# Reading a minibinder interface on the influenza B nuclear export protein

A tyrosine supplies the only aromatic ring at this site on the nuclear export protein of influenza B virus. It shares a mostly helical surface with aliphatic side chains, acidic residues and a short, serine-containing loop.

Target sequence: MADNMTTTQIEWRMKKMAIGSSTHSSSVLMKDIQSQFEQLKLRWESYPNLVKSTDYHQKRETIRLATEELYLLSKRIDDSILFHKTVIANSSIIADMIVSLSLLETLYEMKDVVEVYSRQCL

Starting minibinder, 67 residues long: GPEEDKREMLTYLGQIIDLRREKPRAAASPDADPERAARQQARAEELAEQLVRVLRRYRRTRRRAAQ

A model of the two together, with the target as the first chain:
């Protein structure tokens, strides 16, 4: 086991980035997040008015499904936000930082909408 | 406003870039100090958090201006 301190420091930093980039398929994950968000948005517009539904069983099922979808999507959005914050903190290439900042703008836009929908379910 | 928020974001971005110039130079040293590297990493992460905070404010300000 022949490690020098500089190599060990680089490896430790790469491990720290690998933990963050266990969302490393983030570009694939981002496309999946955007697709999931758009599908949820379409379903939200198609659902009966969640607050005004008179069918007790339909209202309960709609809220259950929406709550599960919102929770899963919110978690994926938060994980991607953390990943891109890590990219910005660790990049020395301004173009990559700008790309991640642009992706963060999109992620926070989706997060704001998911939070609005969450309030409507409660 | 939004132009001031953009300028502030560019300031934080510049600070991260400056910090990263210092970081590769320190890491190239045979006597690199891991505690200094950790402090520099923590500073970079804090600057990234500040940048994101301004990004969130910029989005809110931009939306109000568009109404």
């Amino acid at each position: 086991m022949a490690d020098n301190m500089t190599t060990t420091q680089i490896e430790w930093r790469m491990k720290k980035m690998a933990i963050g980039s266990s969302t490393h398929s983030s570009s694939v994950l981002m496309k999946d997040i955007q697709s999931q968000f758009e599908q949820l948005k379409l379903r939200w517009e198609s659902y009966p008015n969640l607050v005004k539904s008179t069918d007790y069983h339909q209202k309960r099922e709609t809220i259950r499904l929406a709550t599960e979808e919102l929770y899963l999507l919110s978690k994926r959005i938060d994980d991607s936000i953390l990943f891109h914050k890590t990219v910005i903190a660790n990049s020395s290439i301004i173009a990559d930082m700008i790309v991640s900042l642009s992706l963060l703008e999109t992620l926070y836009e989706m997060k704001d909408v998911v939070e609005v929908y969450s309030r409507q379910c409660l | 406003g939004p132009e001031e928020d953009k300028r502030e974001m560019l300031t934080y971005l510049g600070q991260i870039i400056d910090l990263r110039r210092e970081k590769p130079r320190a890491a190239a040293s045979p006597d690199a100090d891991p505690e200094r590297a950790a402090r520099q990493q923590a500073r970079a992460e804090e600057l990234a958090e500040q940048l994101v905070r301004v990004l969130r404010r910029y989005r809110r300000t931009r939306r109000r201006a568009a109404q």

Every structure and outcome here is a computer's prediction, and none comes from a laboratory measurement. Each mutant is made from the best design so far, the incumbent, and compared with it. All mutations are in the binder.

## The binder's helices

What follows from changing Leu51 to His and Arg56 to Val, both in helix 2? The mutant is predicted to bind more weakly, so the starting design stays. Neither design can be placed on the target with confidence, which leaves no reliable contacts to explain the difference.

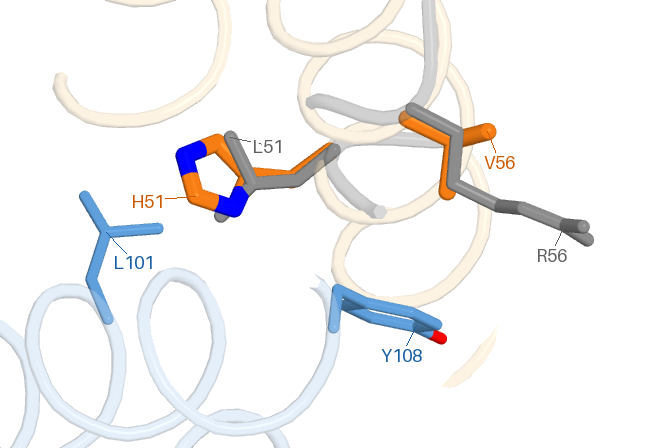
Leu51 to His and Arg56 to Val near target Leu101 and Tyr108, with the old binder overlaid on the new pose, old side chains gray, new ones orange and target residues blue. Here and below, any dashes link polar atoms that lie close in one sampled model; the text follows the consensus of the predictions, so the two can differ.

How does Ala48 to Trp fare in the same helix? It comes out behind in the prediction and is dropped. An indole ring needs much more room than a methyl group, but with both placements uncertain, crowding is only a guess.

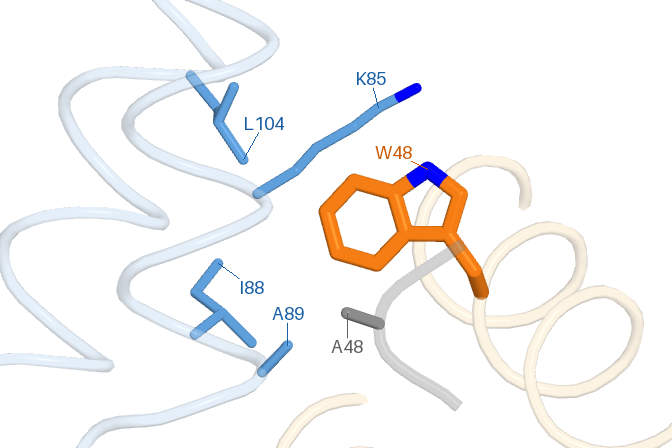
Ala48 to Trp, with target Lys85, Ile88, Ala89 and Leu104.

What about Arg20 to Tyr in helix 1 together with Leu55 to Lys in helix 2? The pair is predicted to be damaging, and the start remains the incumbent. Again there is no dependable picture of the complex, and neither mutation can be blamed individually.

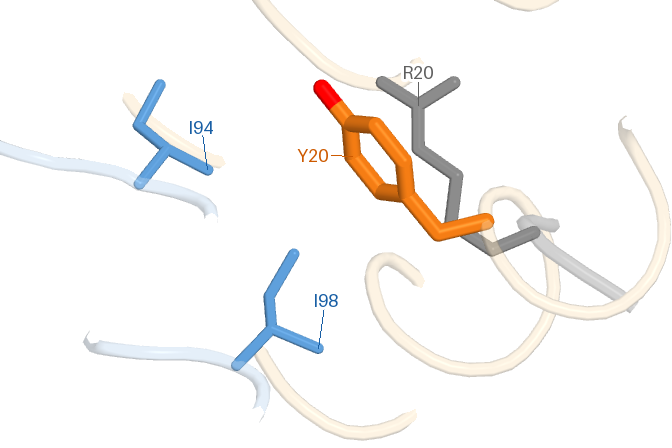
Arg20 to Tyr near target Ile94 and Ile98, with the old binder overlaid on the new pose.

## Helix 2 and the target's acidic patch

Does it matter if Pro34 goes to Asp and Arg63 to Phe? This mutant is predicted to bind more tightly and becomes the incumbent. The binder now takes a definite position, with its Phe63 against target Glu109 and its Asp34 grazing target Thr6. The ring may find useful packing along the glutamate's carbon chain, but the mutations' effects cannot be separated here.

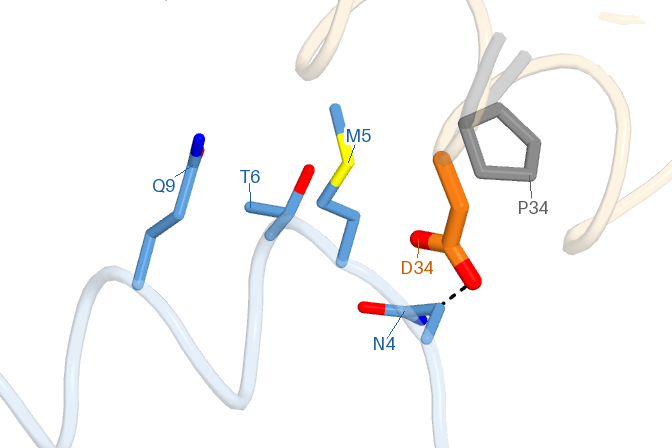
Pro34 to Asp, with target Asn4, Met5, Thr6 and Gln9.

What comes of returning Asp34 to Pro while changing Arg59 to Gln? The mutant comes out far ahead in the prediction, and both mutations are kept. Position 34 loses its faint touch on target Thr6. Whereas Arg59 lies against target Glu109 and forms a salt bridge with Asp112, Gln59 rests on target Glu105 and hydrogen-bonds to its backbone. Binder Leu55 also leaves target Leu101. A shorter, neutral amide may seat the helix better, although Pro34 could contribute too.

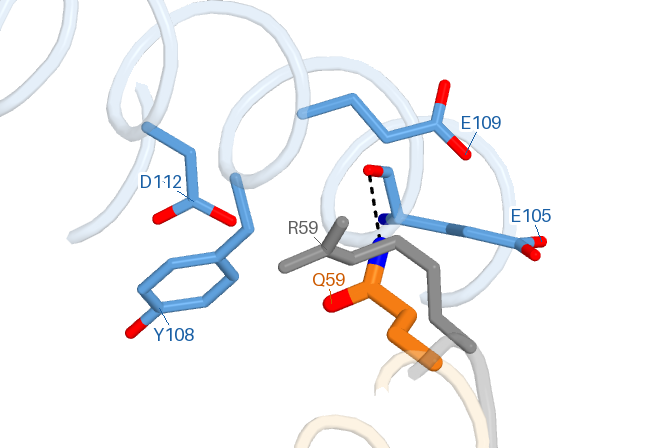
Arg59 to Gln, with target Glu105, Tyr108, Glu109 and Asp112.

How do Leu13 to Lys, Arg56 to Trp and Arg62 to His fare together? They are predicted to be severely damaging and are discarded. In the incumbent, Leu13 nestles against target Ile94 and Met97, Arg56 lies on target Tyr108 and pairs with Asp112, and Arg62 pairs with target Glu105. The mutant has no reliable placement. Putting a charge on a nonpolar patch and removing salt bridges are both plausible causes.

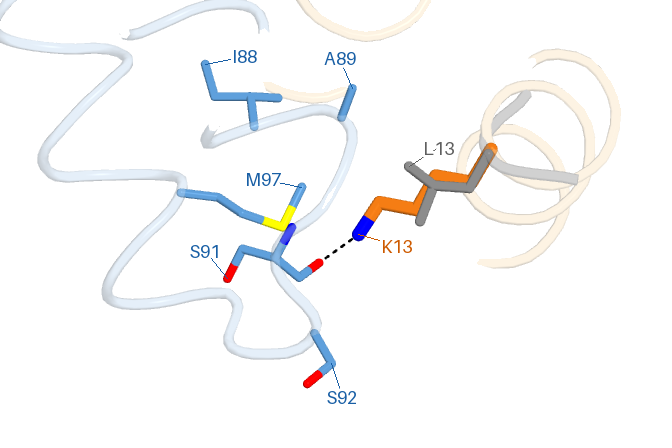
Leu13 to Lys near target Ile88, Ala89, Ser91, Ser92 and Met97, with the old binder overlaid on the new pose.

## Helix 1 and the target's serine loop

What is the effect of Gly14 to Leu, Ile17 to Gln and Arg62 to Lys? Predicted binding is slightly tighter, and all three carry forward. Leu14 brushes target Ile94, where glycine has no lasting contact. Gln17 gives up isoleucine's packing on target Ile94 and Met97, but stays against Ser92 and hydrogen-bonds to its backbone. Lys62 preserves the salt bridge to target Glu105, and binder Leu55 gains contact with target Tyr108. No single mutation can claim the small gain.

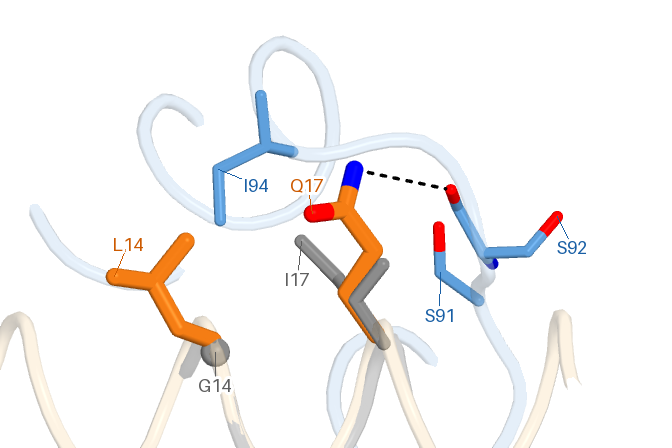
Ile17 to Gln and Gly14 to Leu near target Ser91, Ser92 and Ile94, with the old binder overlaid on the new pose.

Does Asp18 to Val make a difference? The prediction is essentially unchanged, so Asp18 stays. Neither side chain keeps in contact with the target, which probably explains why losing the charge matters so little.

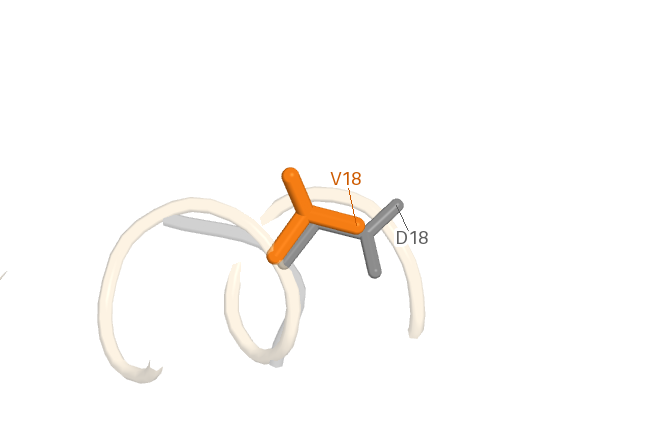
Asp18 to Val, with the old binder overlaid on the new pose and no target residue near enough to draw.

What does Glu3 to Asn do at the start of helix 1? It is predicted to be tolerated, without displacing the incumbent. Glu3 lies against target Thr6 and Thr7, with backbone hydrogen bonding to the latter, while Asn3 keeps only hydrogen bonding to Thr7. Binder Leu10 gains packing on target Ile10 and Met14, as does binder Leu13 on target Ile98, but some contacts with target Ala89, Ser91 and Ser92 disappear. These shifts may cancel.

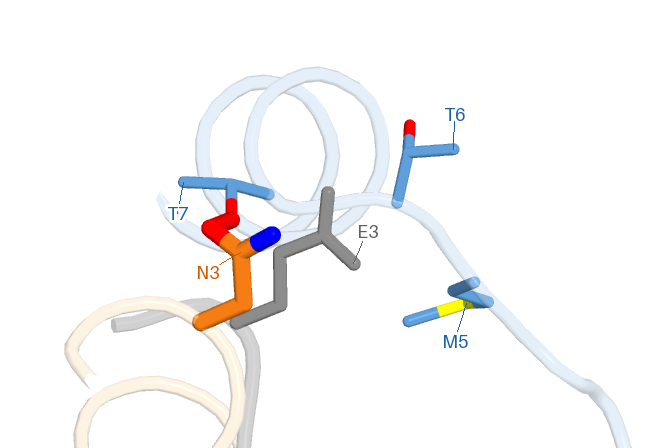
Glu3 to Asn, with target Met5, Thr6 and Thr7.

And how does Arg20 to Asn compare? It comes out slightly ahead in the prediction and joins the incumbent. Both side chains fit against target Asn90, Ser91 and Ser92 and hydrogen-bond to the backbone of Ala89. Asparagine trades a hydrogen bond with target Asn90 for one to the Ser91 backbone, while binder Ala44 loses contact with target Ala89. A compact amide seems well matched to this exposed stretch of backbone.

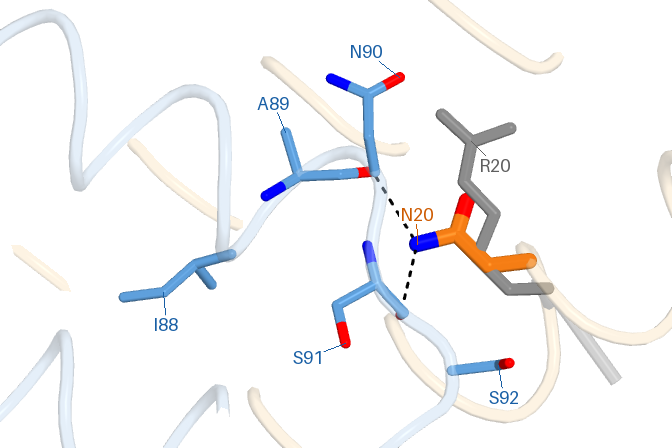
Arg20 to Asn, with target Ile88, Ala89, Asn90, Ser91 and Ser92.

## The acidic patch, the loop and the rim

What happens with Gln59 to Arg on its own? The mutant is predicted to bind more weakly, so Gln59 stays. Arginine rests on target Glu109 and forms a salt bridge there, replacing glutamine's packing and backbone hydrogen bond at Glu105. Binder Lys62 loses its bridge to target Glu105, and binder Met9 leaves target Leu101. New contacts from binder Glu3 and Lys6 to target Thr7 apparently fail to compensate. This supports a role for glutamine in the earlier large gain.

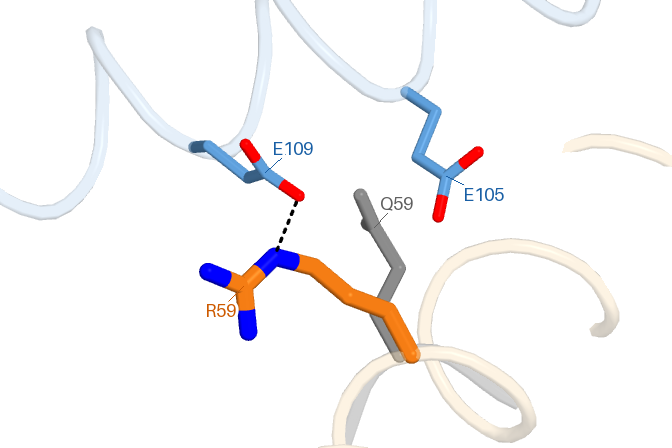
Gln59 to Arg near target Glu105 and Glu109, with the old binder overlaid on the new pose.

Where does Lys23 to Arg leave the design? It comes out level in the prediction and is not adopted. Lysine only skims target Ala89 and Asn90, whereas arginine hydrogen-bonds to Asn90. At the rim, competition from water may leave such a bond worth little.

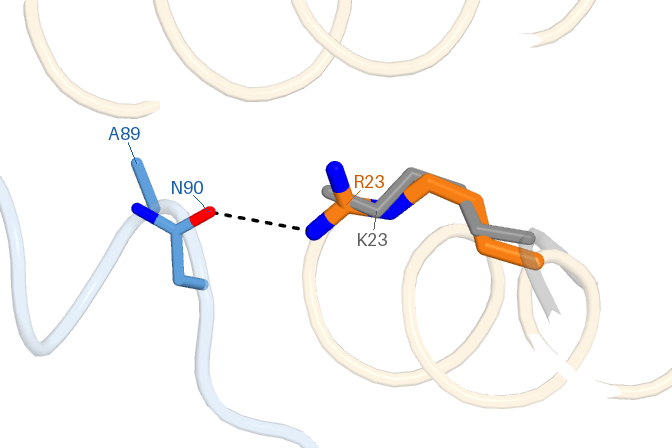
Lys23 to Arg, with target Ala89 and Asn90.

What of Leu14 to Gln, Arg36 to Leu and Tyr58 to Trp? Predicted binding is about the same, and the incumbent stands. Position 14 swaps a light touch on target Ile94 for a hydrogen bond to target Asp3, and position 36 has no lasting contact either way. Trp58 settles against target Glu105, which tyrosine scarcely reaches. Binder Glu3 and Lys6 gain contacts near the target's N-terminus, while binder Met9 leaves target Leu101. Individual effects could be hidden within the tie.

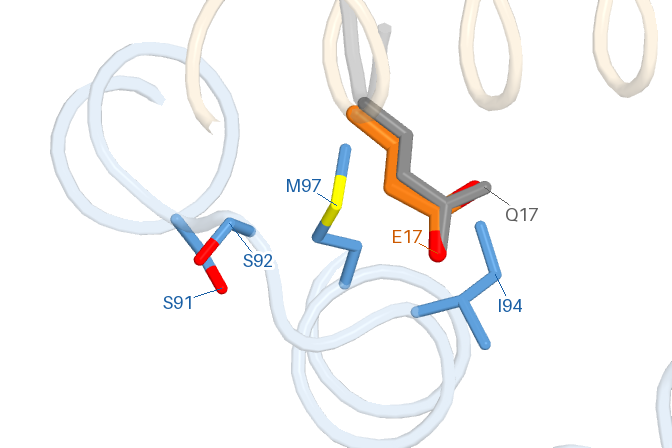
Gln17 to Glu near target Ser91, Ser92, Ile94 and Met97, with the old binder overlaid on the new pose.



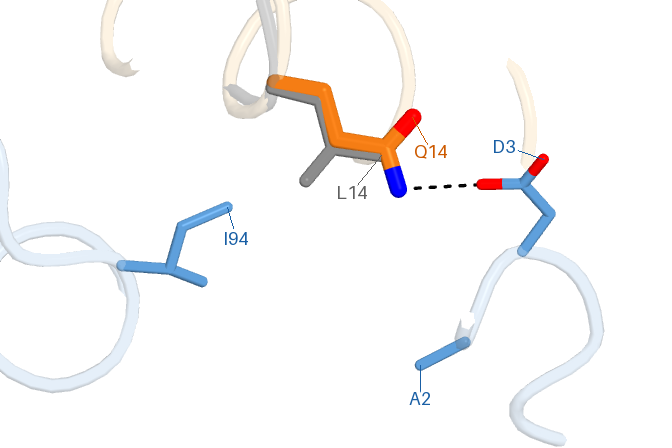
Leu14 to Gln near target Ala2, Asp3 and Ile94, with the old binder overlaid on the new pose.

How does Gln17 to Glu, which precedes that triple mutant, compare with the same incumbent? It also ties in the prediction and is set aside. Glutamate stays against target Ser92 but loses the backbone hydrogen bond, as fits a carboxylate that cannot donate one. It gains packing on target Ile94 and Met97, and binder Glu3 engages target Thr6 and Thr7, which may offset the loss.

Does shortening Gln17 to Asn change anything? It is predicted to be neutral, so Gln17 remains. Asparagine keeps the hydrogen bond to the target Ser92 backbone and shifts its packing to Ile94 and Met97. Binder Leu13, Asn20 and Lys62 gain contacts with target Ile98, Ile88 and Glu109, respectively, while binder Met9 leaves target Leu101. The contacts do not explain why these additions bring no advantage.

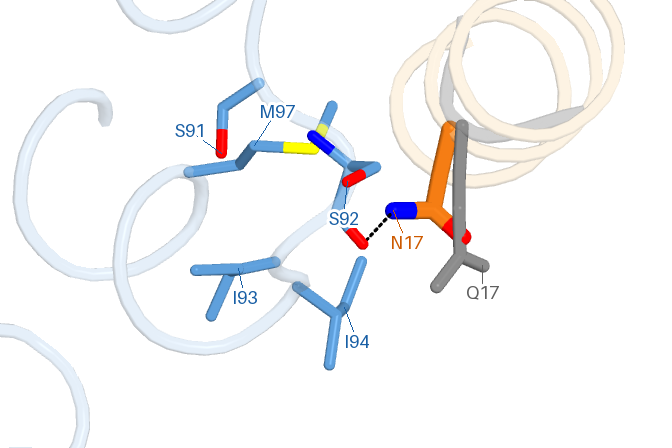
Gln17 to Asn, with target Ser91, Ser92, Ile93, Ile94 and Met97.

## The whole interface

The best design comes out far ahead of the start in the prediction and has a confidently modelled interface. It carries Gly14 to Leu, Ile17 to Gln, Arg20 to Asn, Arg59 to Gln, Arg62 to Lys and Arg63 to Phe.

Its sequence: GPEEDKREMLTYLLQIQDLNREKPRAAASPDADPERAARQQARAEELAEQLVRVLRRYQRTKFRAAQ

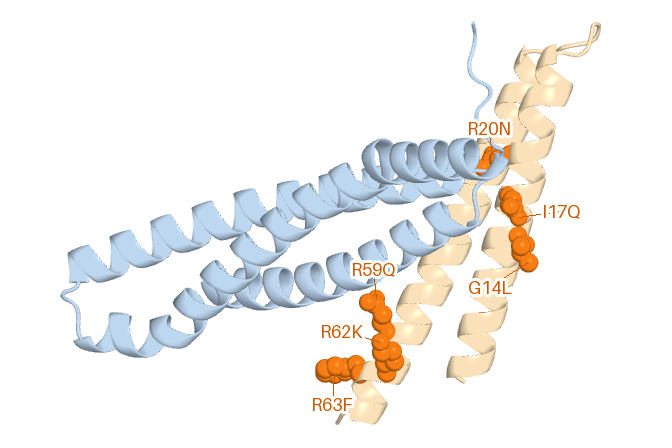
The final complex, with the target pale blue, the binder pale orange and side chains that differ from the start as orange spheres.

The predictions favor a nonpolar core bordered by polar contacts. In helix 1, binder Met9, Leu13 and Ile16 cover target Ile88, Ala89, Ile94, Met97 and Leu101. In helix 2, binder Ala48, Leu51, Val52 and Leu55 extend the packing to target Leu104 and Tyr108. Mutants with bulk at 48, or polar or charged residues at 13, 51 or 55, fall behind, though only the change at 48 is tested alone.

Where the target offers backbone, the predictions favor amides: Gln59 plainly and Asn20 slightly, each over arginine. Position 17 accepts Gln, Glu or Asn about equally, and the mutations tried at 3, 18 and 23 matter little. Binder Gln41 hydrogen-bonds to target Asn90, while binder Glu49, Arg56 and Lys62 supply opposite charges to target Lys85, Asp112 and Glu105, respectively. The favored pattern keeps those pairs and the nonpolar core, and avoids arginine at 59 despite the acidic surface nearby.